# Redesigning a nanobody against sugar fermentation stimulation protein B

Our target was sugar fermentation stimulation protein B (Ner-like protein) from Enterobacterales.

Target sequence: MNNVRNDWHQADIIAALRKRGTTLAAVSREAGLSSSTLANTLSRPWPKGEWIIANYLEIYPSEIWPSCYFDS

Starting nanobody, numbered sequentially along the chain: QVQLVESGGGSAQPGGSLRLSCAVSGSIDDIQSMGWFRQAPGKQRELVARIIIVVDFTNYADSVKGRFTISRDNGWNTVYLQSNSLKPEDSAVYYCNVKARRRGKLKLYKYWGQGTQVTVSS

Computed backbone of the complex, before any changes:
């Protein structure tokens, strides 16, 4: 198990959404954004997008991106 | 224990308004999001409106934009749905949803209300 300072791989984020029966594009649309907009969160810091993804995964953003919250 | 108490449902005429309330009580340390979902007979439960608290982000289903407004009180314990210009298509059971951390826990939990019926005459 990786330590809390290791950010999730983008593949792990995508897989976690699929396990909940959804996709990044579907989450983006439900949030009122274009289908591709939320994908920006996977490539660069975007606090709003991070909180949207974390909310759907039912965890805190600090669990997905520890580097943004601990010893950046 | 965490409780969600919904109120404000009932019957309305087309074009009317209802204000739904959901009060959250119990051992809650932090609320991440508050919102409303609805389910009509034979349909899947759908998001109506949500607030993600930290970033003050709100979103609405396309079918209710411009007619419904989600809001919350300063104490962060009550979420409201002001439902204006009601249509028969808005008839459903409305559920409050809260994602929050319980006191003494590190994990986020999802809580649902019991549901309140909204009926708009056709």
């Amino acid at each position: 198990m990786n330590n809390v300072r290791n950010d999730w791989h983008q593949a792990d984020i995508i897989a976690a959404l699929r396990k909940r029966g959804t996709t990044l594009a579907a989450v983006s649309r439900e949030a009122g954004l274009s289908s591709s907009t939320l994908a920006n969160t996977l490539s660069r810091p975007w606090p709003k997008g991070e909180w949207i993804i974390a909310n759907y995964l039912e965890i805190y953003p600090s669990e997905i991106w520890p580097s943004c919250y601990f010893d950046s | 224990q965490v409780q969600l108490v919904e109120s404000g449902g009932g019957s309305a005429q087309p074009g009317g308004s209802l204000r739904l309330s959901c009060a959250v009580s119990g051992s809650i340390d932090d609320i991440q999001s508050m919102g409303w979902f609805r389910q009509a007979p034979g349909k899947q439960r759908e998001l109506v409106a949500r607030i993600i608290i930290v970033v003050d982000f709100t979103n609405y289903a396309d079918s209710v934009k411009g007619r419904f407004t989600i809001s919350r009180d300063n104490g962060w314990n009550t979420v409201y749905l002001q439902s204006n210009s009601l249509k028969p298509e808005d008839s459903a059971v409305y559920y409050c949803n809260v994602k929050a951390r319980r006191r003494g826990k590190l994990k986020l939990y999802k809580y649902w209300g019991q549901g309140t019926q909204v009926t708009v005459s056709s």

Every structure and effect on binding here came from computation, not experiment.

## Round 1

We began with V54K, N59F and L106T. In the binder's CDR2, Val54 lay against target Trp51, while Asn59 touched target Ala31 and hydrogen-bonded to the Glu30 backbone. In CDR3, Leu106 grazed target Tyr60.

Computed binding went up, making this the parent, the design on which we built. Lys54 stayed on Trp51, Thr106 had no lasting contact, and binder Lys99 gained a salt bridge to target Glu58. Phe59 covered Glu30 and Ala31, possibly burying more helix surface, though its contribution was not isolated.

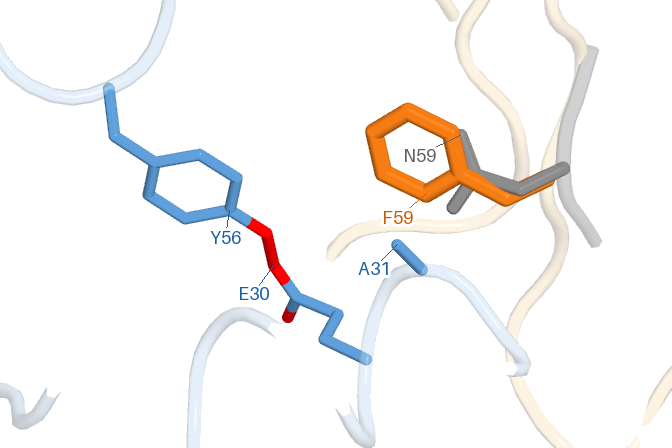
N59F beside target Glu30, Ala31 and Tyr56, with the old side chain gray, the new orange and the target blue. Throughout, dashed lines are the polar contacts of just the one model drawn; the text follows the consensus of the predictions, so the two can differ.

## Round 2

Next came R101K, K105L and K110N, all in CDR3. Arg101 rested on target Tyr60, Lys105 had no stable partner, and Lys110 formed a salt bridge with target Glu58.

The variant scored far below the parent. Lys101 only brushed Tyr60, Leu105 stayed free, and Asn110 hydrogen-bonded to Glu58. Trading a charge pair for a neutral hydrogen bond was a plausible cost.

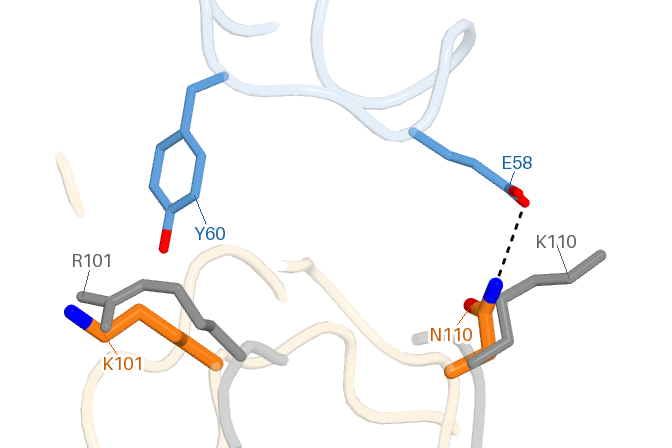
K110N and R101K with target Glu58 and Tyr60.

## Round 3

This round combined F57M, R101F and L108S. Phe57, in CDR2, sat against target Ala31, Lys48 and Ile52. Arg101 touched target Tyr60, and Leu108 lay along the target loop from Glu58 to Tyr60.

The modelled interaction got weaker. Phe101 reached Ile59 as well as Tyr60, but Met57 lost Ala31, and Ser108 kept only Glu58, hydrogen-bonding to its backbone. Reduced nonpolar coverage may have outweighed the gains.

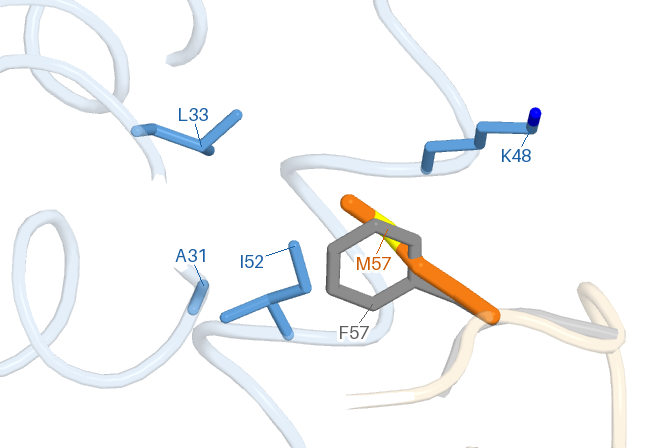
F57M among target Ala31, Lys48 and Ile52.

## Round 4

Then we tried S33N, R50V and F59D. Ser33, in CDR1, hydrogen-bonded to target Asn55, which Arg50 of CDR2 just reached. Phe59 covered target Glu30 and Ala31.

The design ranked far lower, with no reliable placement on the target. Aspartate near Glu30 could have been repelled, but there were no contacts to test that idea.

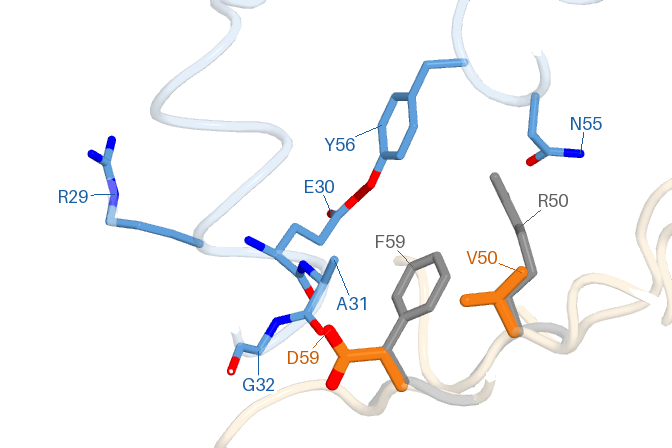
F59D and R50V laid onto the parent's pose, near target Glu30, Ala31 and Asn55.

## Round 5

What about F59R alone? It replaced the ring on target Glu30 and Ala31 with a long, positive side chain.

Computed binding fell sharply, and the model could not settle on a complex. Despite the nearby glutamate, this spot apparently suited a compact ring better than a flexible charge.

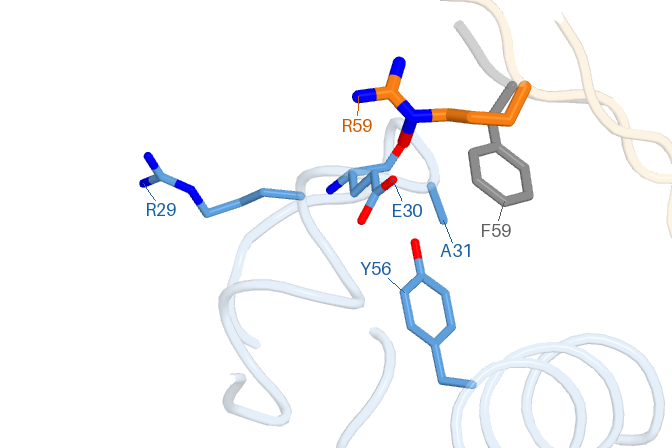
F59R beside target Arg29, Glu30, Ala31 and Tyr56.

## Round 6

Here F59R came with S33I and K99Q. Phe59 lay on target Glu30 and Ala31, Ser33 and Lys99 hydrogen-bonded to target Asn55, and Lys99 also paired with target Glu58.

This scored far below the parent and gave no trustworthy structure. F59R alone had done likewise, so we could not judge the other changes.

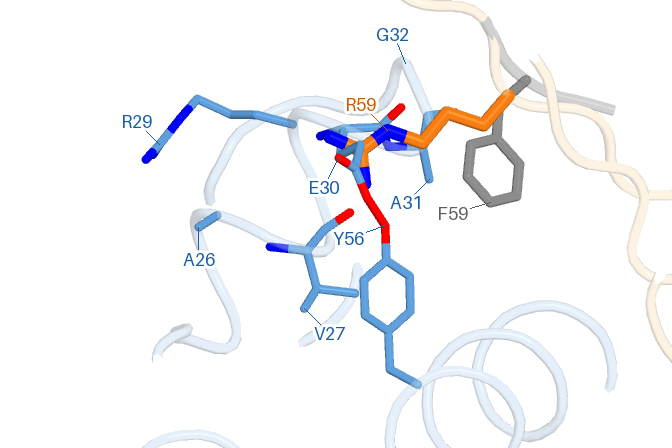
F59R laid onto the parent's pose, near target Glu30, Ala31 and Tyr56.

## Round 7

Still on the round 1 parent, we made A100V, R101K and K105L. Of these CDR3 residues, only Arg101 had a steady partner, target Tyr60.

The modelled interaction got stronger, and this became the parent. Lys101 kept Tyr60 and added a salt bridge to target Asp71, which Leu105 skimmed. Val100 made no lasting contact. Binder Thr106 gained a backbone hydrogen bond with Tyr60, while binder Asp30 and Gln32 lost hydrogen bonds. CDR3 may have seated better overall.

Recall that round 2 also contained R101K and K105L. That cast suspicion on K110N, although A100V could also have made the difference.

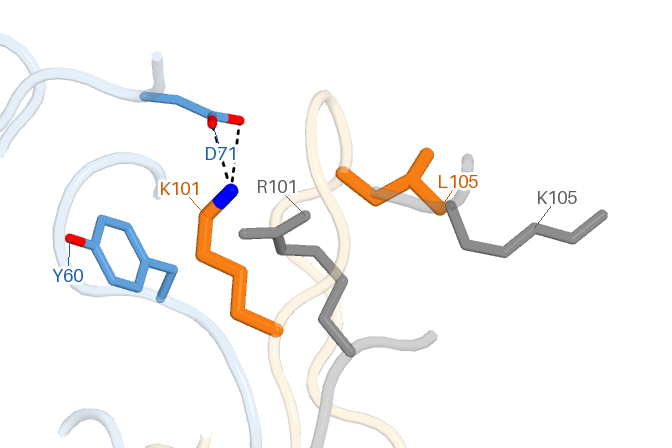
R101K and K105L with target Tyr60 and Asp71.

## Round 8

The next changes were Q32E, I52V and R103G. Gln32, in CDR1, touched target Tyr60. The binder's Ile52, in CDR2, nestled against target Trp51, Ile52 and Asn55, and Arg103 in CDR3 grazed target Ser72.

Computed binding dropped steeply, leaving no dependable pose. A shorter valine might have loosened the packing, or the altered charges might have interfered.

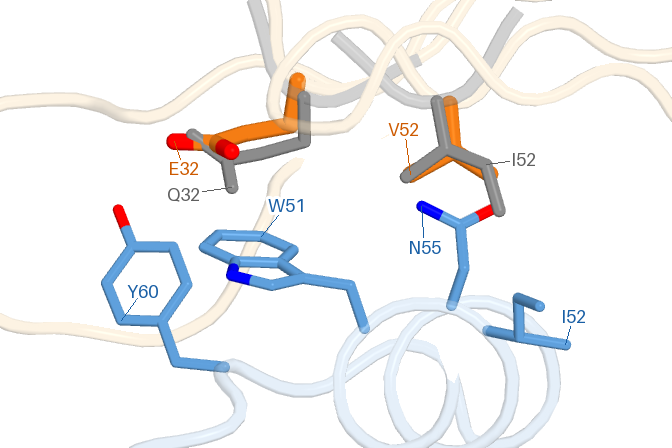
I52V and Q32E with target Trp51, Ile52, Asn55 and Tyr60.

## Round 9

We moved to S33D, I52F and F59L. Ser33 hydrogen-bonded to target Asn55, binder Ile52 met the helix bearing that residue, and Phe59 touched target Glu30, Ala31 and Tyr56.

The variant ranked far lower, and its position was uncertain. Crowding by Phe52, an unpaired charge on Asp33 and loss of the Phe59 ring were all possible causes.

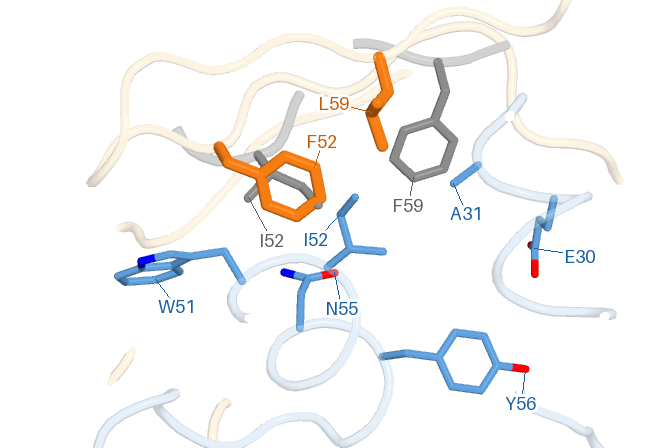
I52F and F59L with target Glu30, Ala31, Trp51 and Asn55.

## Round 10

Now came F57D, K101R and R103P. Phe57 leaned on target Ala31, Lys48 and Ile52, Lys101 engaged target Tyr60 and Asp71, and Arg103 brushed target Ser72.

The modelled interaction got much weaker, and no credible complex emerged. Burying aspartate against a largely nonpolar patch was probably costly, though the CDR3 changes could have contributed.

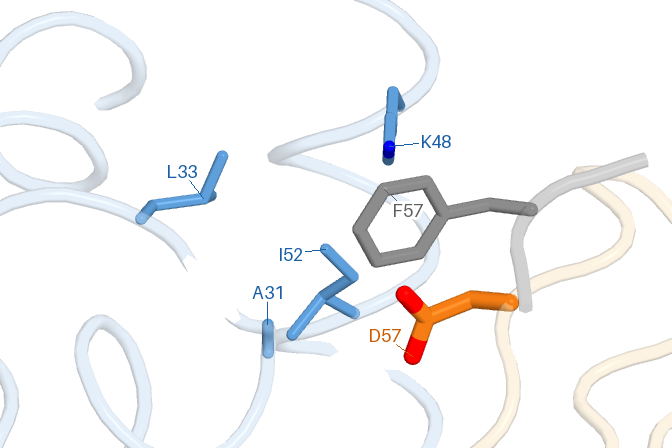
F57D among target Ala31, Leu33, Lys48 and Ile52.

## Round 11

F57Y added a hydroxyl to the ring that lay against target Ala31, Lys48 and Ile52.

It scored above the parent and replaced it. Tyr57 kept those contacts and hydrogen-bonded to the Ala31 backbone. Because this change stood alone, we could credit it, and the likely benefit was a polar bond gained without giving up aromatic packing.

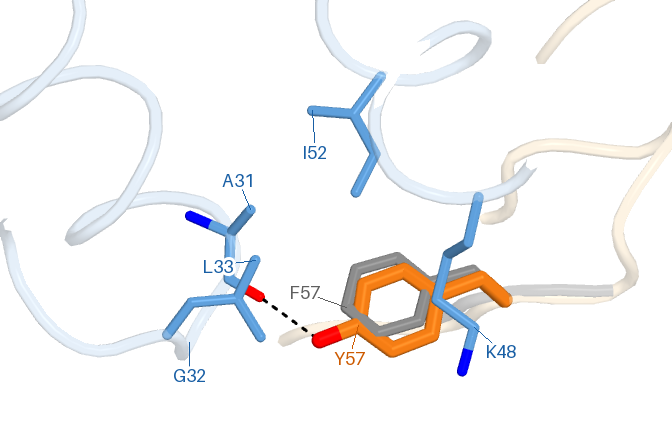
F57Y with target Ala31, Gly32, Lys48 and Ile52.

## Round 12

F59R was tried on this new parent, where Phe59 still covered target Glu30 and Ala31.

Computed binding went far down, again without a reliable pose. Tyr57 evidently could not compensate for arginine here.

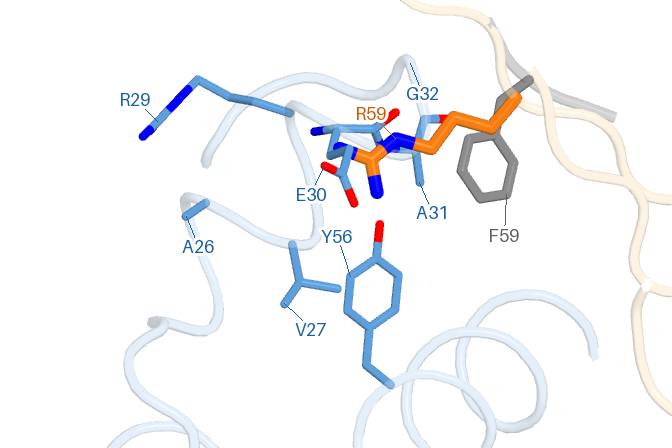
F59R laid onto the parent's pose, beside target Arg29, Glu30 and Ala31.

## Round 13

K107R altered a CDR3 lysine that only skimmed target Glu58 and Ile59.

The design ranked lower. Arg107 found no steady partner. Although CDR1 regained hydrogen bonds, Lys101 lost its bridge to target Asp71, and Thr106 lost its backbone bond to target Tyr60 and its packing on Glu63. A peripheral residue seemed to matter through its neighbours.

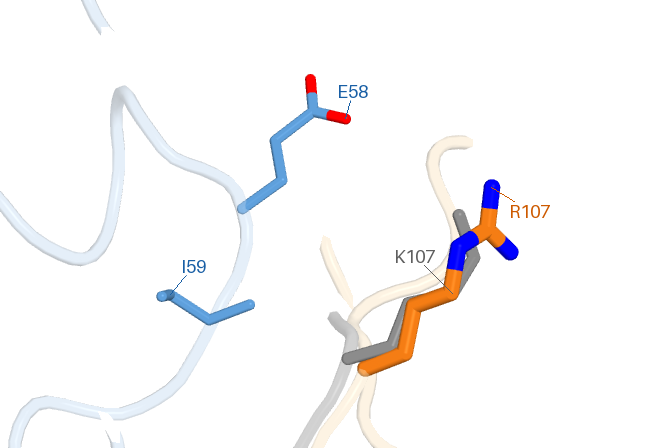
K107R beside target Glu58 and Ile59.

## Round 14

Y57K replaced the tyrosine that hydrogen-bonded to target Ala31 and rested against Lys48 and Ile52.

The result scored far below the parent and could not be placed with confidence. Lysine presumably sacrificed the ring's packing while bringing a like charge toward target Lys48.

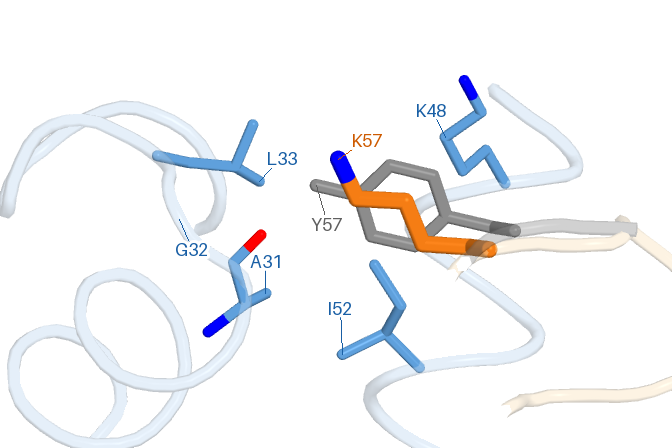
Y57K among target Ala31, Lys48 and Ile52.

## Round 15

F59W offered a larger ring where Phe59 met target Glu30 and Ala31.

The modelled interaction got much weaker. Trp59 kept both contacts and even hydrogen-bonded to the Glu30 backbone, so its own contacts did not explain the drop. However, the binder's framework Leu47 lost Glu30, and Lys99 lost its salt bridge to target Glu58. Perhaps the extra bulk shifted the nanobody.

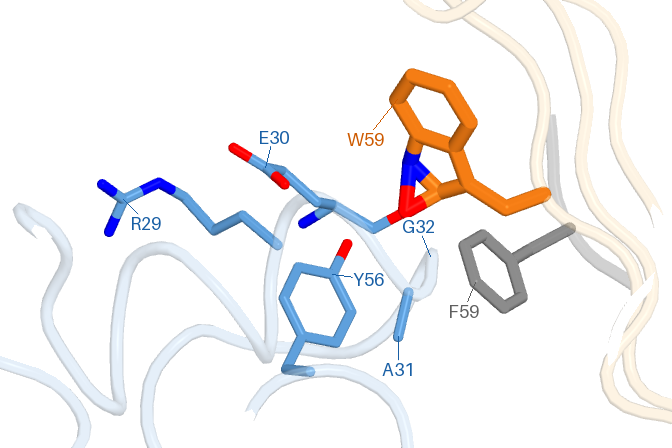
F59W beside target Glu30, Ala31 and Tyr56.

## Round 16

We then tried F59Y, K99R and T106R. Phe59 covered target Glu30 and Ala31, Lys99 linked target Asn55 and Glu58, and Thr106 hydrogen-bonded to target Tyr60 and Glu63.

This ranked far lower. Tyr59 preserved the packing, and Arg99 kept Glu58 but lost Asn55. Arg106 had no stable contact, and Lys101 lost its bridge to target Asp71. The disrupted CDR3 bonds seemed the likeliest cause, though no change was isolated.

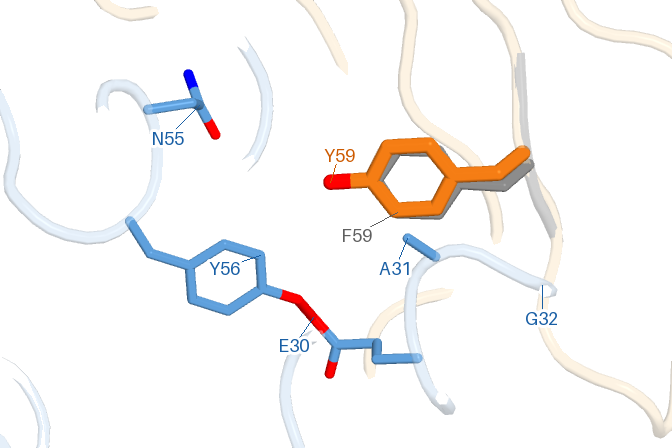
F59Y with target Glu30, Ala31, Asn55 and Tyr56.

## What the predictions favored

The best design came from round 11 and carried V54K, F57Y, N59F, A100V, R101K, K105L and L106T. It ranked far above the start, with moderate confidence in its predicted interface.

Final sequence: QVQLVESGGGSAQPGGSLRLSCAVSGSIDDIQSMGWFRQAPGKQRELVARIIIKVDYTFYADSVKGRFTISRDNGWNTVYLQSNSLKPEDSAVYYCNVKVKRRGLTKLYKYWGQGTQVTVSS

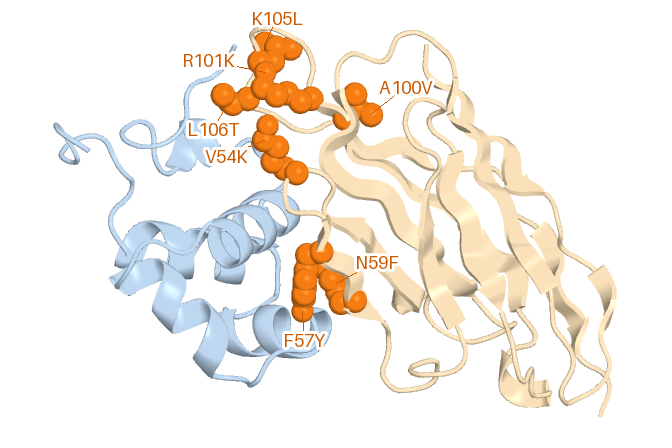
The final complex, with the target pale blue, the binder pale orange and side chains differing from the start as orange spheres.

So what did this target want? On its helices, the predictions favored closely fitted CDR2 side chains: Phe59 over target Glu30 and Ala31, Tyr57 combining packing with a bond to the Ala31 backbone, and the binder's aliphatic Ile52 and Val55 against target Trp51. In CDR1, small, polar Ser33 bonded to target Asn55.

In CDR3, they favored lysines facing acids, with Lys99 and Lys110 at target Glu58 and Lys101 at target Asp71. Thr106 and Leu108 added backbone bonds to the target's Tyr60 and Glu58.

The clearest things to avoid were arginine or tryptophan at binder position 59, lysine at 57 and arginine at 107. Combined changes also argued, less directly, against placing aspartate at 57 or 59, resizing binder Ile52, or replacing Ser33, Lys99 or Lys110.